Nanobody replacements against human regulator of telomere elongation helicase 1

The target is human regulator of telomere elongation helicase 1, in this sequence: SMGKQGQHAVSAYLADARRALGSAGCSQLLAALTAYKQDDDLDKVLAVLAALTTAKPEDFPLLHRFSMFVRPHHKQRFSQTCTDLTGRPYPGMEPPG

The starting nanobody, numbered sequentially rather than by an antibody scheme: QVQLQESGGGLVQAGGSLRLSCAASGNTSSILLMGWYRQAPGKEREFVAGIFDDLILYADSVKGRFTISRDNAKNTVYLQMNSLKPEDTAVYYCAALVSPNIKKYWGQGTQVTVSS

The predicted pose of the binder on its target:
């Protein structure tokens, strides 16, 4: 379960996503996240996230902060995807040992 | 590997219509999402529309005027652009997002110029 600080982080993320991506973009991102939590399919949510957050660099924080929703077994794949999409190393993931 | 070829750009008067096409070739079974972005002179590239299975995405600025569609047999996506405005003037780029690593592939772009 999520504590009060985790709920605040989620609410802040979604508010920022709505401002940056518009109502339609934010709604589609949320729908993709909901599906991911049910089916564990990272491809669909990554495709939506990549389409909406990587057109311009000012939106890259929305891509990176999405890691709070990514399950542990997908973290490495998420980190690699962020690097490939932005051309920048993702500093929020520890590299493998 | 995926290759993308845009077509359909050109010069059109405000209020007019254009239809862009993007044909994908190569490993097309790996494509998850195809879509359109645009870049106007002096501006950053912006998302326009995308299609992934039955999921269709539009930027707020084009919703109601542009329609994205897909012909799966031809691995081609279309962007029907109606009620065009001078603000729609840009180079339009086709993009494909490919599984499993969500790699993004770009076409070379097609110019759309909307005159007043």
């Amino acid at each position: 379960s999520m504590g009060k600080q985790g709920q605040h982080a989620v609410s802040a993320y979604l508010a920022d996503a709505r401002r940056a991506l518009g109502s339609a973009g934010c709604s589609q991102l949320l729908a993709a996240l909901t599906a991911y939590k049910q089916d564990d399919d990272l491809d669909k949510v990554l495709a939506v996230l990549a389409a909406l957050t990587t057109a311009k660099p000012e939106d890259f924080p929305l891509l990176h902060r999405f890691s709070m929703f990514v399950r542990p077994h997908h973290k490495q794949r998420f980190s690699q995807t962020c690097t490939d999409l932005t051309g920048r190393p993702y500093p929020g993931m520890e590299p493998p040992g | 590997q995926v290759q993308l070829q845009e077509s359909g750009g050109g010069l059109v008067q405000a209020g007019g219509s254009l239809r862009l096409s993007c044909a994908a070739s190569g490993n097309t079974s790996s494509i998850l999402l195809m879509g359109w972005y645009r870049q106007a002179p002096g501006k950053e590239r912006e998302f326009v529309a995308g299609i992934f299975d039955d999921l269709i995405l539009y930027a707020d600025s084009v919703k109601g005027r542009f329609t994205i569609s897909r012909d799966n047999a031809k691995n081609t996506v279309y962007l029907q652009m109606n009620s065009l405005k001078p603000e729609d003037t840009a180079v339009y780029y086709c993009a494909a997002l490919v599984s499993p690593n969500i790699k993004k592939y770009w076409g070379q772009g097609t110019q759309v110029t909307v005159s007043s």

All structures and binding outcomes here are computed, and none is measured.

Trial 1 puts asparagine in place of Leu57 and arginine in place of Tyr58, both in the binder's CDR2, and is predicted to weaken binding greatly. Leu57 rests against target Gln28, and Tyr58 grazes target Ala24. The variant has no reliable bound structure, and either replacement could be responsible. The starting design remains the incumbent.

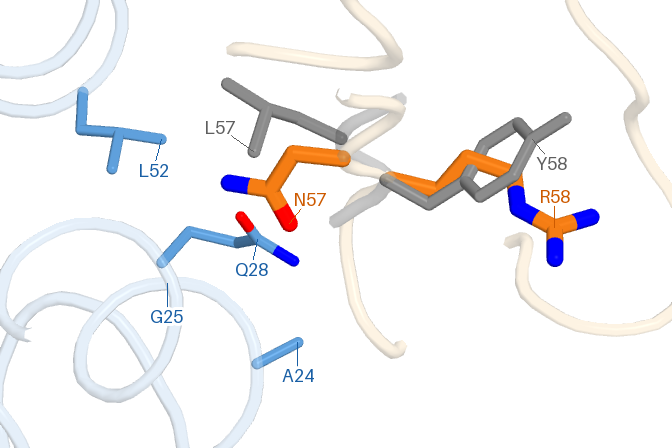
Asn57 and Arg58 overlaid on the earlier pose near target Ala24, Gln28 and Leu52, with old side chains gray, new ones orange and target residues blue. These views use one predicted model apiece and draw its polar contacts as dashes; the discussion ignores those that don't recur across predictions.

Trial 2, with proline in place of Leu55 in CDR2 and asparagine in place of Ile102 in CDR3, is predicted to leave binding about unchanged. Proline gives up a faint contact with target Val48, while asparagine lies against target Leu46 and Thr81 as isoleucine does. Position 102 thus seems to tolerate a polar side chain of similar size. Neither replacement is kept.

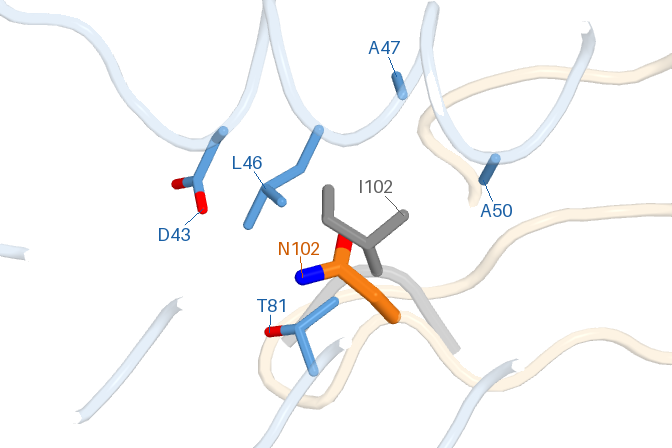
Asparagine in place of Ile102, with target Leu46, Ala47 and Thr81.

In trial 3, serine in place of Leu57 and tyrosine in place of Ser99 in CDR3 are predicted to destabilize the complex severely. Serine offers less surface to target Gln28, and tyrosine adds bulk where Ser99 just reaches target Asp43. Either could matter, but the variant cannot be placed with confidence and is dropped.

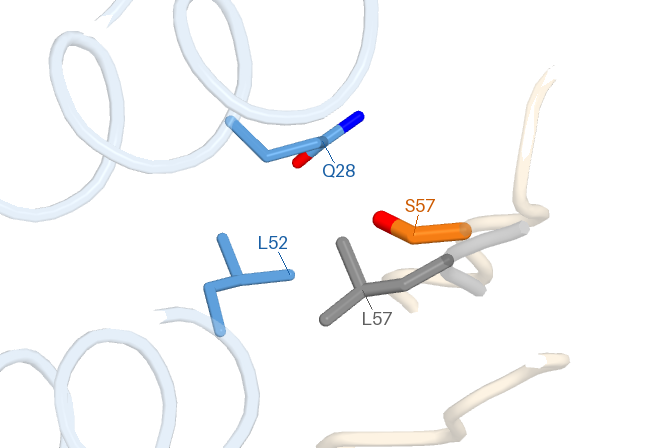
Serine in place of Leu57, overlaid on the earlier pose beside target Gln28 and Leu52.

Trial 4 combines glutamate in place of Leu57 with phenylalanine in place of Leu97 in CDR3. Binding is predicted to weaken sharply, and the incumbent stands. Leu97 covers target Ala47, Ala50 and Ala51, a nonpolar helix face. A rigid ring may fit there poorly, or a charge at 57 may be costly to bury; no dependable pose emerges to distinguish these.

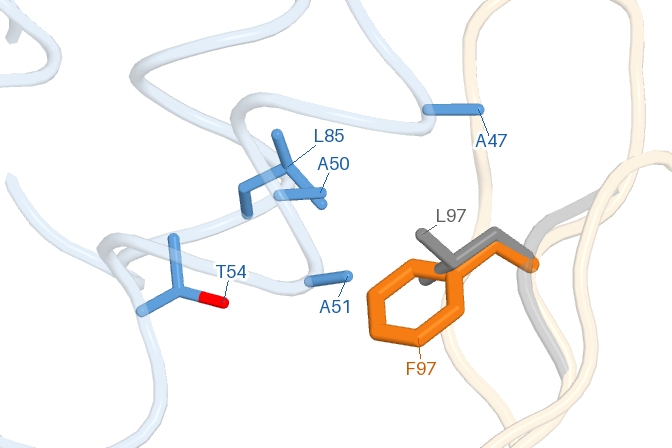
Phenylalanine in place of Leu97, with target Ala47, Ala50 and Ala51.

Trial 5 has tyrosine in place of Phe52 in CDR2 and aspartate in place of Leu57, and is also predicted to weaken binding greatly. Phe52 lies against target Lys44 and Ala47. Both replacements bring polar groups into nonpolar packing, a possible reason the binding mode becomes uncertain. Both are discarded.

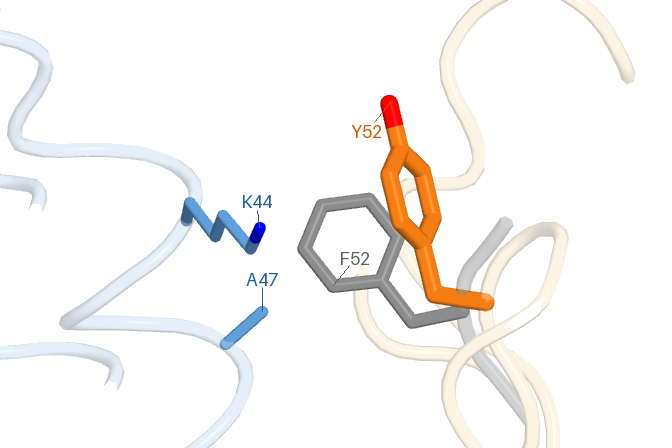
Tyrosine in place of Phe52, overlaid on the earlier pose beside target Lys44 and Ala47.

Trial 6, methionine in place of Leu55, is predicted to strengthen binding greatly. Where leucine only brushes target Val48, methionine settles against target Ala32, and binder Asp53 gains a salt bridge to target Lys44. The longer, flexible side chain probably reaches surface that leucine cannot and may help seat the loop. This variant becomes the incumbent.

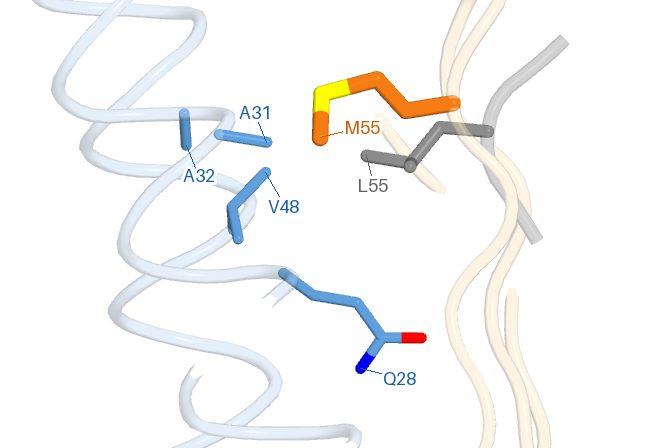
Methionine in place of Leu55, with target Gln28, Ala31, Ala32 and Val48.

Trial 7 places phenylalanine in place of Leu57 and glutamate in place of Lys104 in CDR3, and the complex is predicted to be strongly destabilized. In the incumbent, Leu57 touches target Gln28 and Val48, and Lys104 hydrogen-bonds to the backbone and side chain of target Thr54. Glutamate cannot donate such bonds, and the ring may crowd position 57. The variant lacks a credible pose and is set aside.

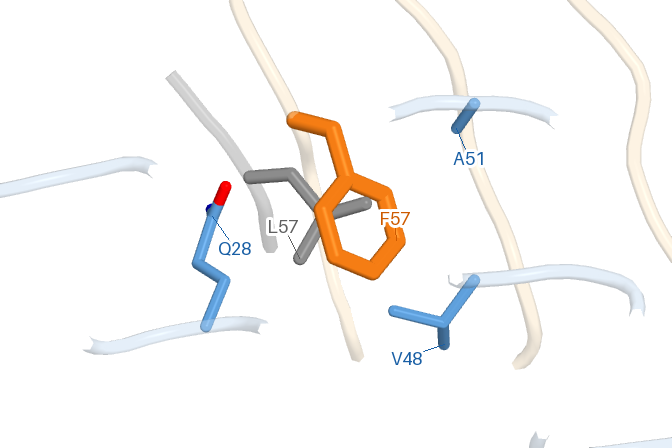
Phenylalanine in place of Leu57, with target Gln28, Val48 and Ala51.

In trial 8, glutamate in place of Leu33 in CDR1 is predicted to weaken binding substantially. Leucine sits snugly on target Ala47 and Ala51, whereas glutamate hardly meets them. Binder Phe52 and Asp53 also lose their hold on target Lys44, and binder Leu97 leaves Ala51. Alanine methyl groups offer a carboxylate no partner, which plausibly explains the wider loosening. Leu33 stays.

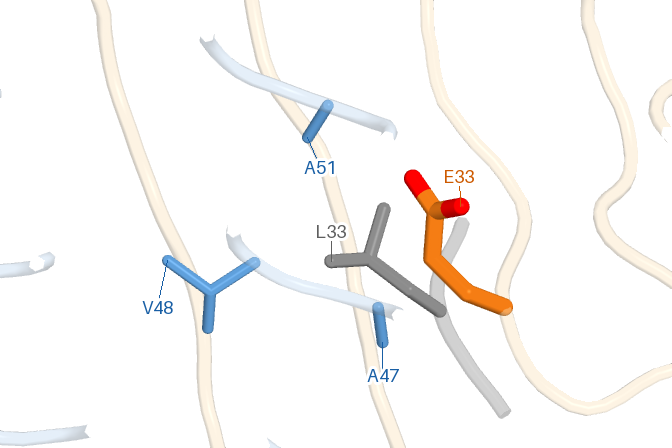
Glutamate in place of Leu33, with target Ala47, Val48 and Ala51.

Trial 9 uses lysine in place of Ile56 in CDR2 and tyrosine in place of Lys104. The pair is predicted to destabilize the complex greatly and is not kept. Ile56 has only a glancing contact with target Gln28, so losing the lysine's bonds to target Thr54 is a tempting explanation. Without a trustworthy pose or a single replacement, it remains a guess.

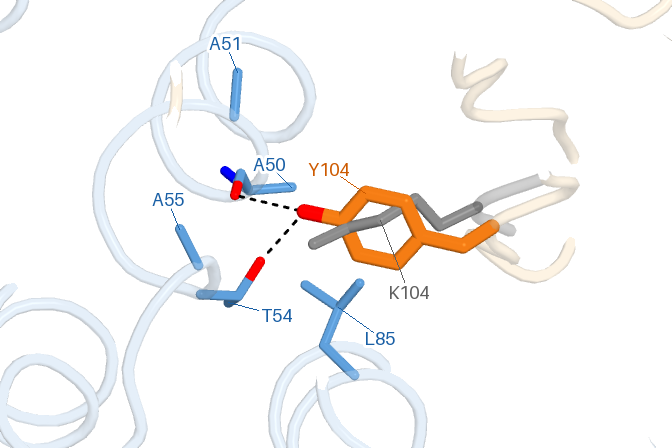
Tyrosine in place of Lys104, with target Ala50, Thr54 and Ala55.

Trial 10, serine in place of Leu57 with valine in place of Leu97, is predicted to weaken binding. Serine keeps target Gln28 but loses Val48, and valine keeps target Ala47 and Ala50 but loses Ala51. The salt bridge from binder Asp53 also goes. Shorter side chains appear to leave the helix less well covered, despite new hydrogen bonds elsewhere. The incumbent holds.

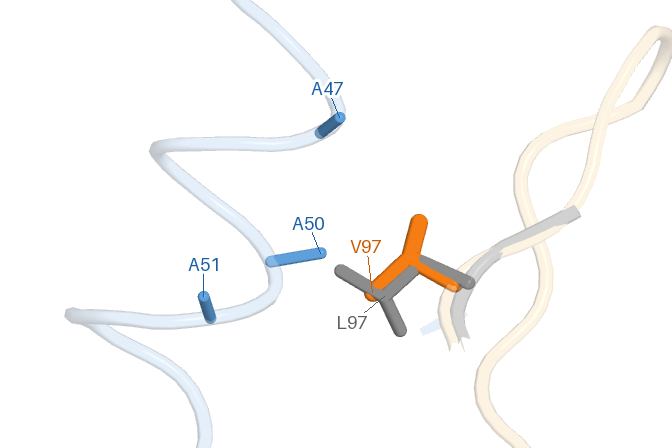
Valine in place of Leu97, with target Ala47, Ala50 and Ala51.

Trial 11 brings methionine in place of Leu57 and leucine in place of Tyr58, and is predicted to stabilize the complex. Methionine retains target Gln28 and trades Val48 for target Leu52. Position 58 keeps its backbone hydrogen bond to Gln28, which evidently needs no aromatic ring. Farther off, binder Asn101 gains hydrogen bonds with target Asp43 and Arg77, and binder Ile102 shifts from target Thr81 to Asp43. The credit cannot be divided here, and both replacements join Met55 in the incumbent.

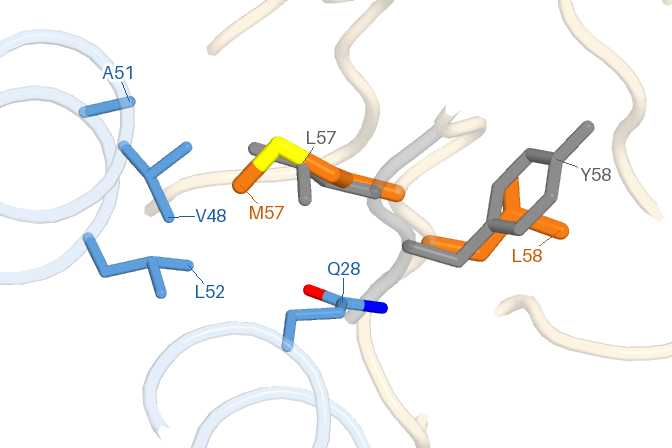
Methionine in place of Leu57 and leucine in place of Tyr58, with target Gln28, Val48 and Leu52.

With isoleucine in place of Phe52 and threonine in place of Val98 in CDR3, trial 12 is predicted to strengthen binding. Isoleucine holds target Lys44 and Val48 but gives up Ala47, and binder Met57 now reaches Val48 too. The smaller side chain may let CDR2 nestle closer. Position 98 has no lasting target contact before or after, though an indirect effect is possible. Both replacements carry forward.

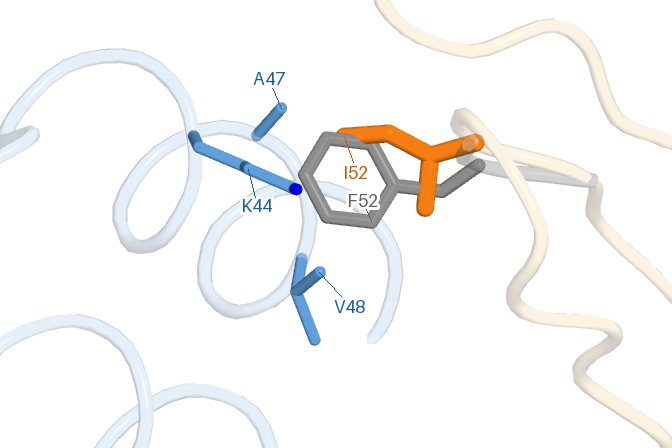
Isoleucine in place of Phe52, with target Lys44, Ala47 and Val48.

Trial 13 sets tyrosine in place of Ser99 and glutamine in place of Asn101, both in CDR3. Binding is predicted to weaken greatly. Ser99 lies against target Asp43 and Asn101 hydrogen-bonds to target Arg77, but neither larger successor keeps a stable contact, and binder Ile102 also leaves Asp43. This stretch of loop may need compact side chains, and the incumbent keeps them.

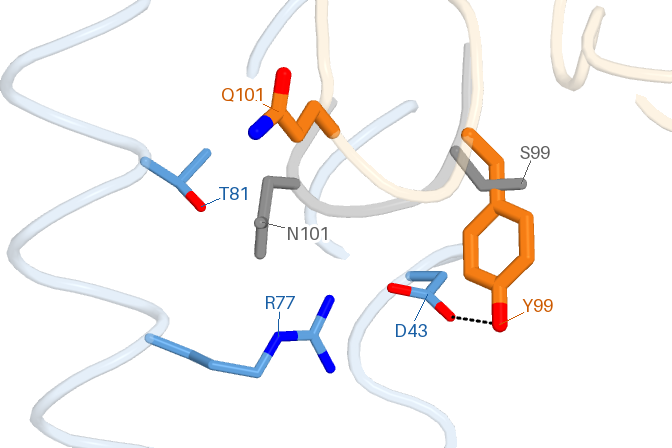
Tyrosine in place of Ser99 and glutamine in place of Asn101, with target Asp43, Arg77 and Thr81.

In trial 14, serine in place of Pro100 and leucine in place of Ile102 are predicted to destabilize the complex markedly. Serine loses proline's light touch on target Asp43. Leucine keeps target Leu46 but exchanges Asp43 and Ala47 for Thr81, and binder Asp60 loses its packing against target Ser23 and Ala24. Since asparagine is tolerated at 102 in trial 2, lost proline rigidity is a plausible but unproven cause. The pair is dropped.

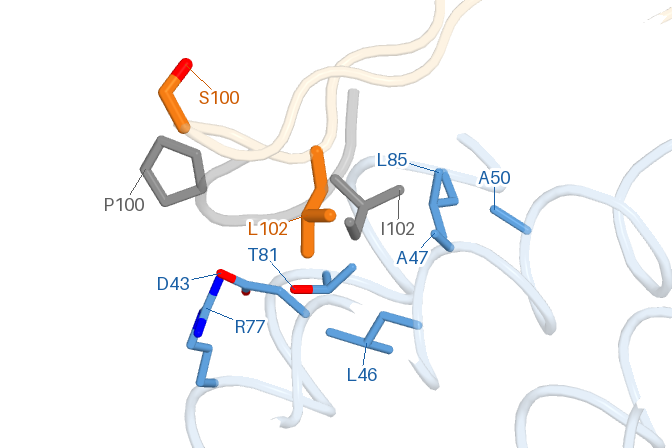
Serine in place of Pro100 and leucine in place of Ile102, with target Asp43, Leu46, Ala47 and Thr81.

Trial 15, lysine in place of Leu33 and isoleucine in place of Leu58, is predicted to weaken binding severely. Lysine would bring a charge to target Ala47 and Ala51, and isoleucine's branching might disturb the backbone bond to target Gln28. The pose is too uncertain to show either effect, and the incumbent is unchanged.

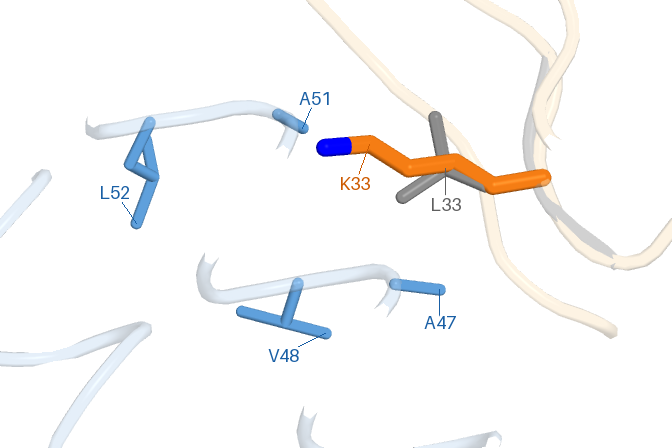
Lysine in place of Leu33, overlaid on the earlier pose beside target Ala47, Val48 and Ala51.

Trial 16 restores leucine in place of Met57 and is predicted to make little difference to binding. Leucine retains target Gln28 and Val48 without reaching Leu52, while binder Met55 moves from Gln28 to target Ala31. Either side chain seems to suit 57, hinting that Leu58 matters to the gain in trial 11, although the background now differs. Met57 stays.

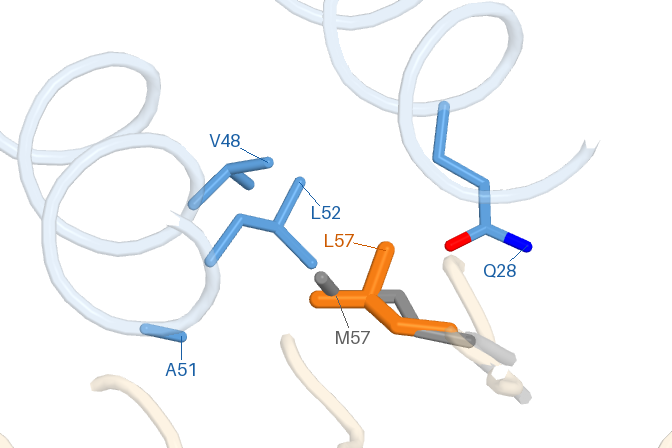
Leucine in place of Met57, with target Gln28, Val48 and Leu52.

Trial 17 pairs phenylalanine in place of Leu32 with arginine in place of Leu33, both in CDR1, and is predicted to destabilize the complex greatly. Leu32 rests on target Asp43 and Ala47, and Leu33 on Ala47 and Ala51. No convincing pose is found. The result fits a dislike of charge at 33, though the added ring may contribute. Neither replacement is kept.

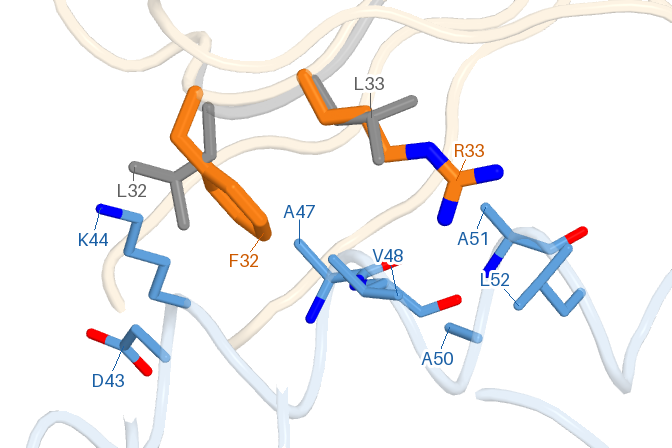
Phenylalanine in place of Leu32 and arginine in place of Leu33, overlaid on the earlier pose beside target Asp43, Ala47 and Ala51.

The best design overall is the incumbent from trial 12, carrying Ile52, Met55, Met57, Leu58 and Thr98. It has a confidently modelled interface and is predicted to bind much more strongly than the start.

Its sequence is: QVQLQESGGGLVQAGGSLRLSCAASGNTSSILLMGWYRQAPGKEREFVAGIIDDMIMLADSVKGRFTISRDNAKNTVYLQMNSLKPEDTAVYYCAALTSPNIKKYWGQGTQVTVSS

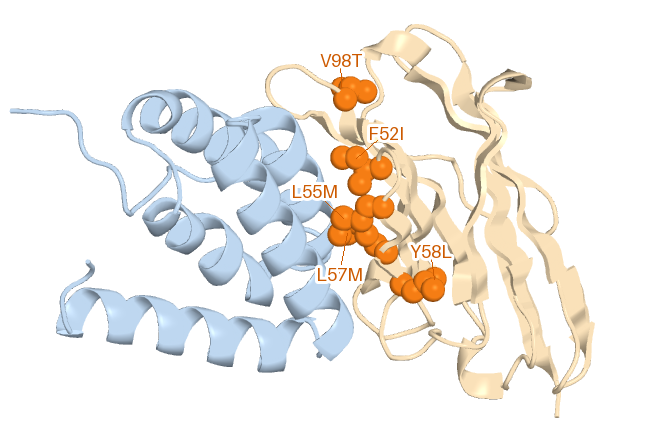
The final complex, with the target pale blue, the binder pale orange and side chains that differ from the start as orange spheres.

The predictions favor a binder that covers the target's nonpolar helix face, from Ala47 to Leu52, with medium-sized aliphatic side chains: leucine at binder positions 32, 33 and 97, and leucine or methionine at 57. Framework Tyr37 and Phe47 extend this cover around target Ala51. Methionine at 55, near target Gln28 and Ala32, is the clearest single gain. Isoleucine at 52 and leucine at 58 are favored too, though each arrives with another replacement.

Around that core, the favored design has polar anchors: binder Asp53 to target Lys44, the backbone of binder Leu58 to target Gln28, binder Asp60 to the backbone of target Ser23 and Ala24, binder Asn101 to target Arg77, and binder Lys104 to target Thr54. The predictions argue most directly against charge at binder position 33. On the weaker evidence of paired replacements, they also disfavor polar or aromatic side chains at 57, resizing Leu97, enlarging Ser99 or Asn101, and giving up Pro100 or Lys104.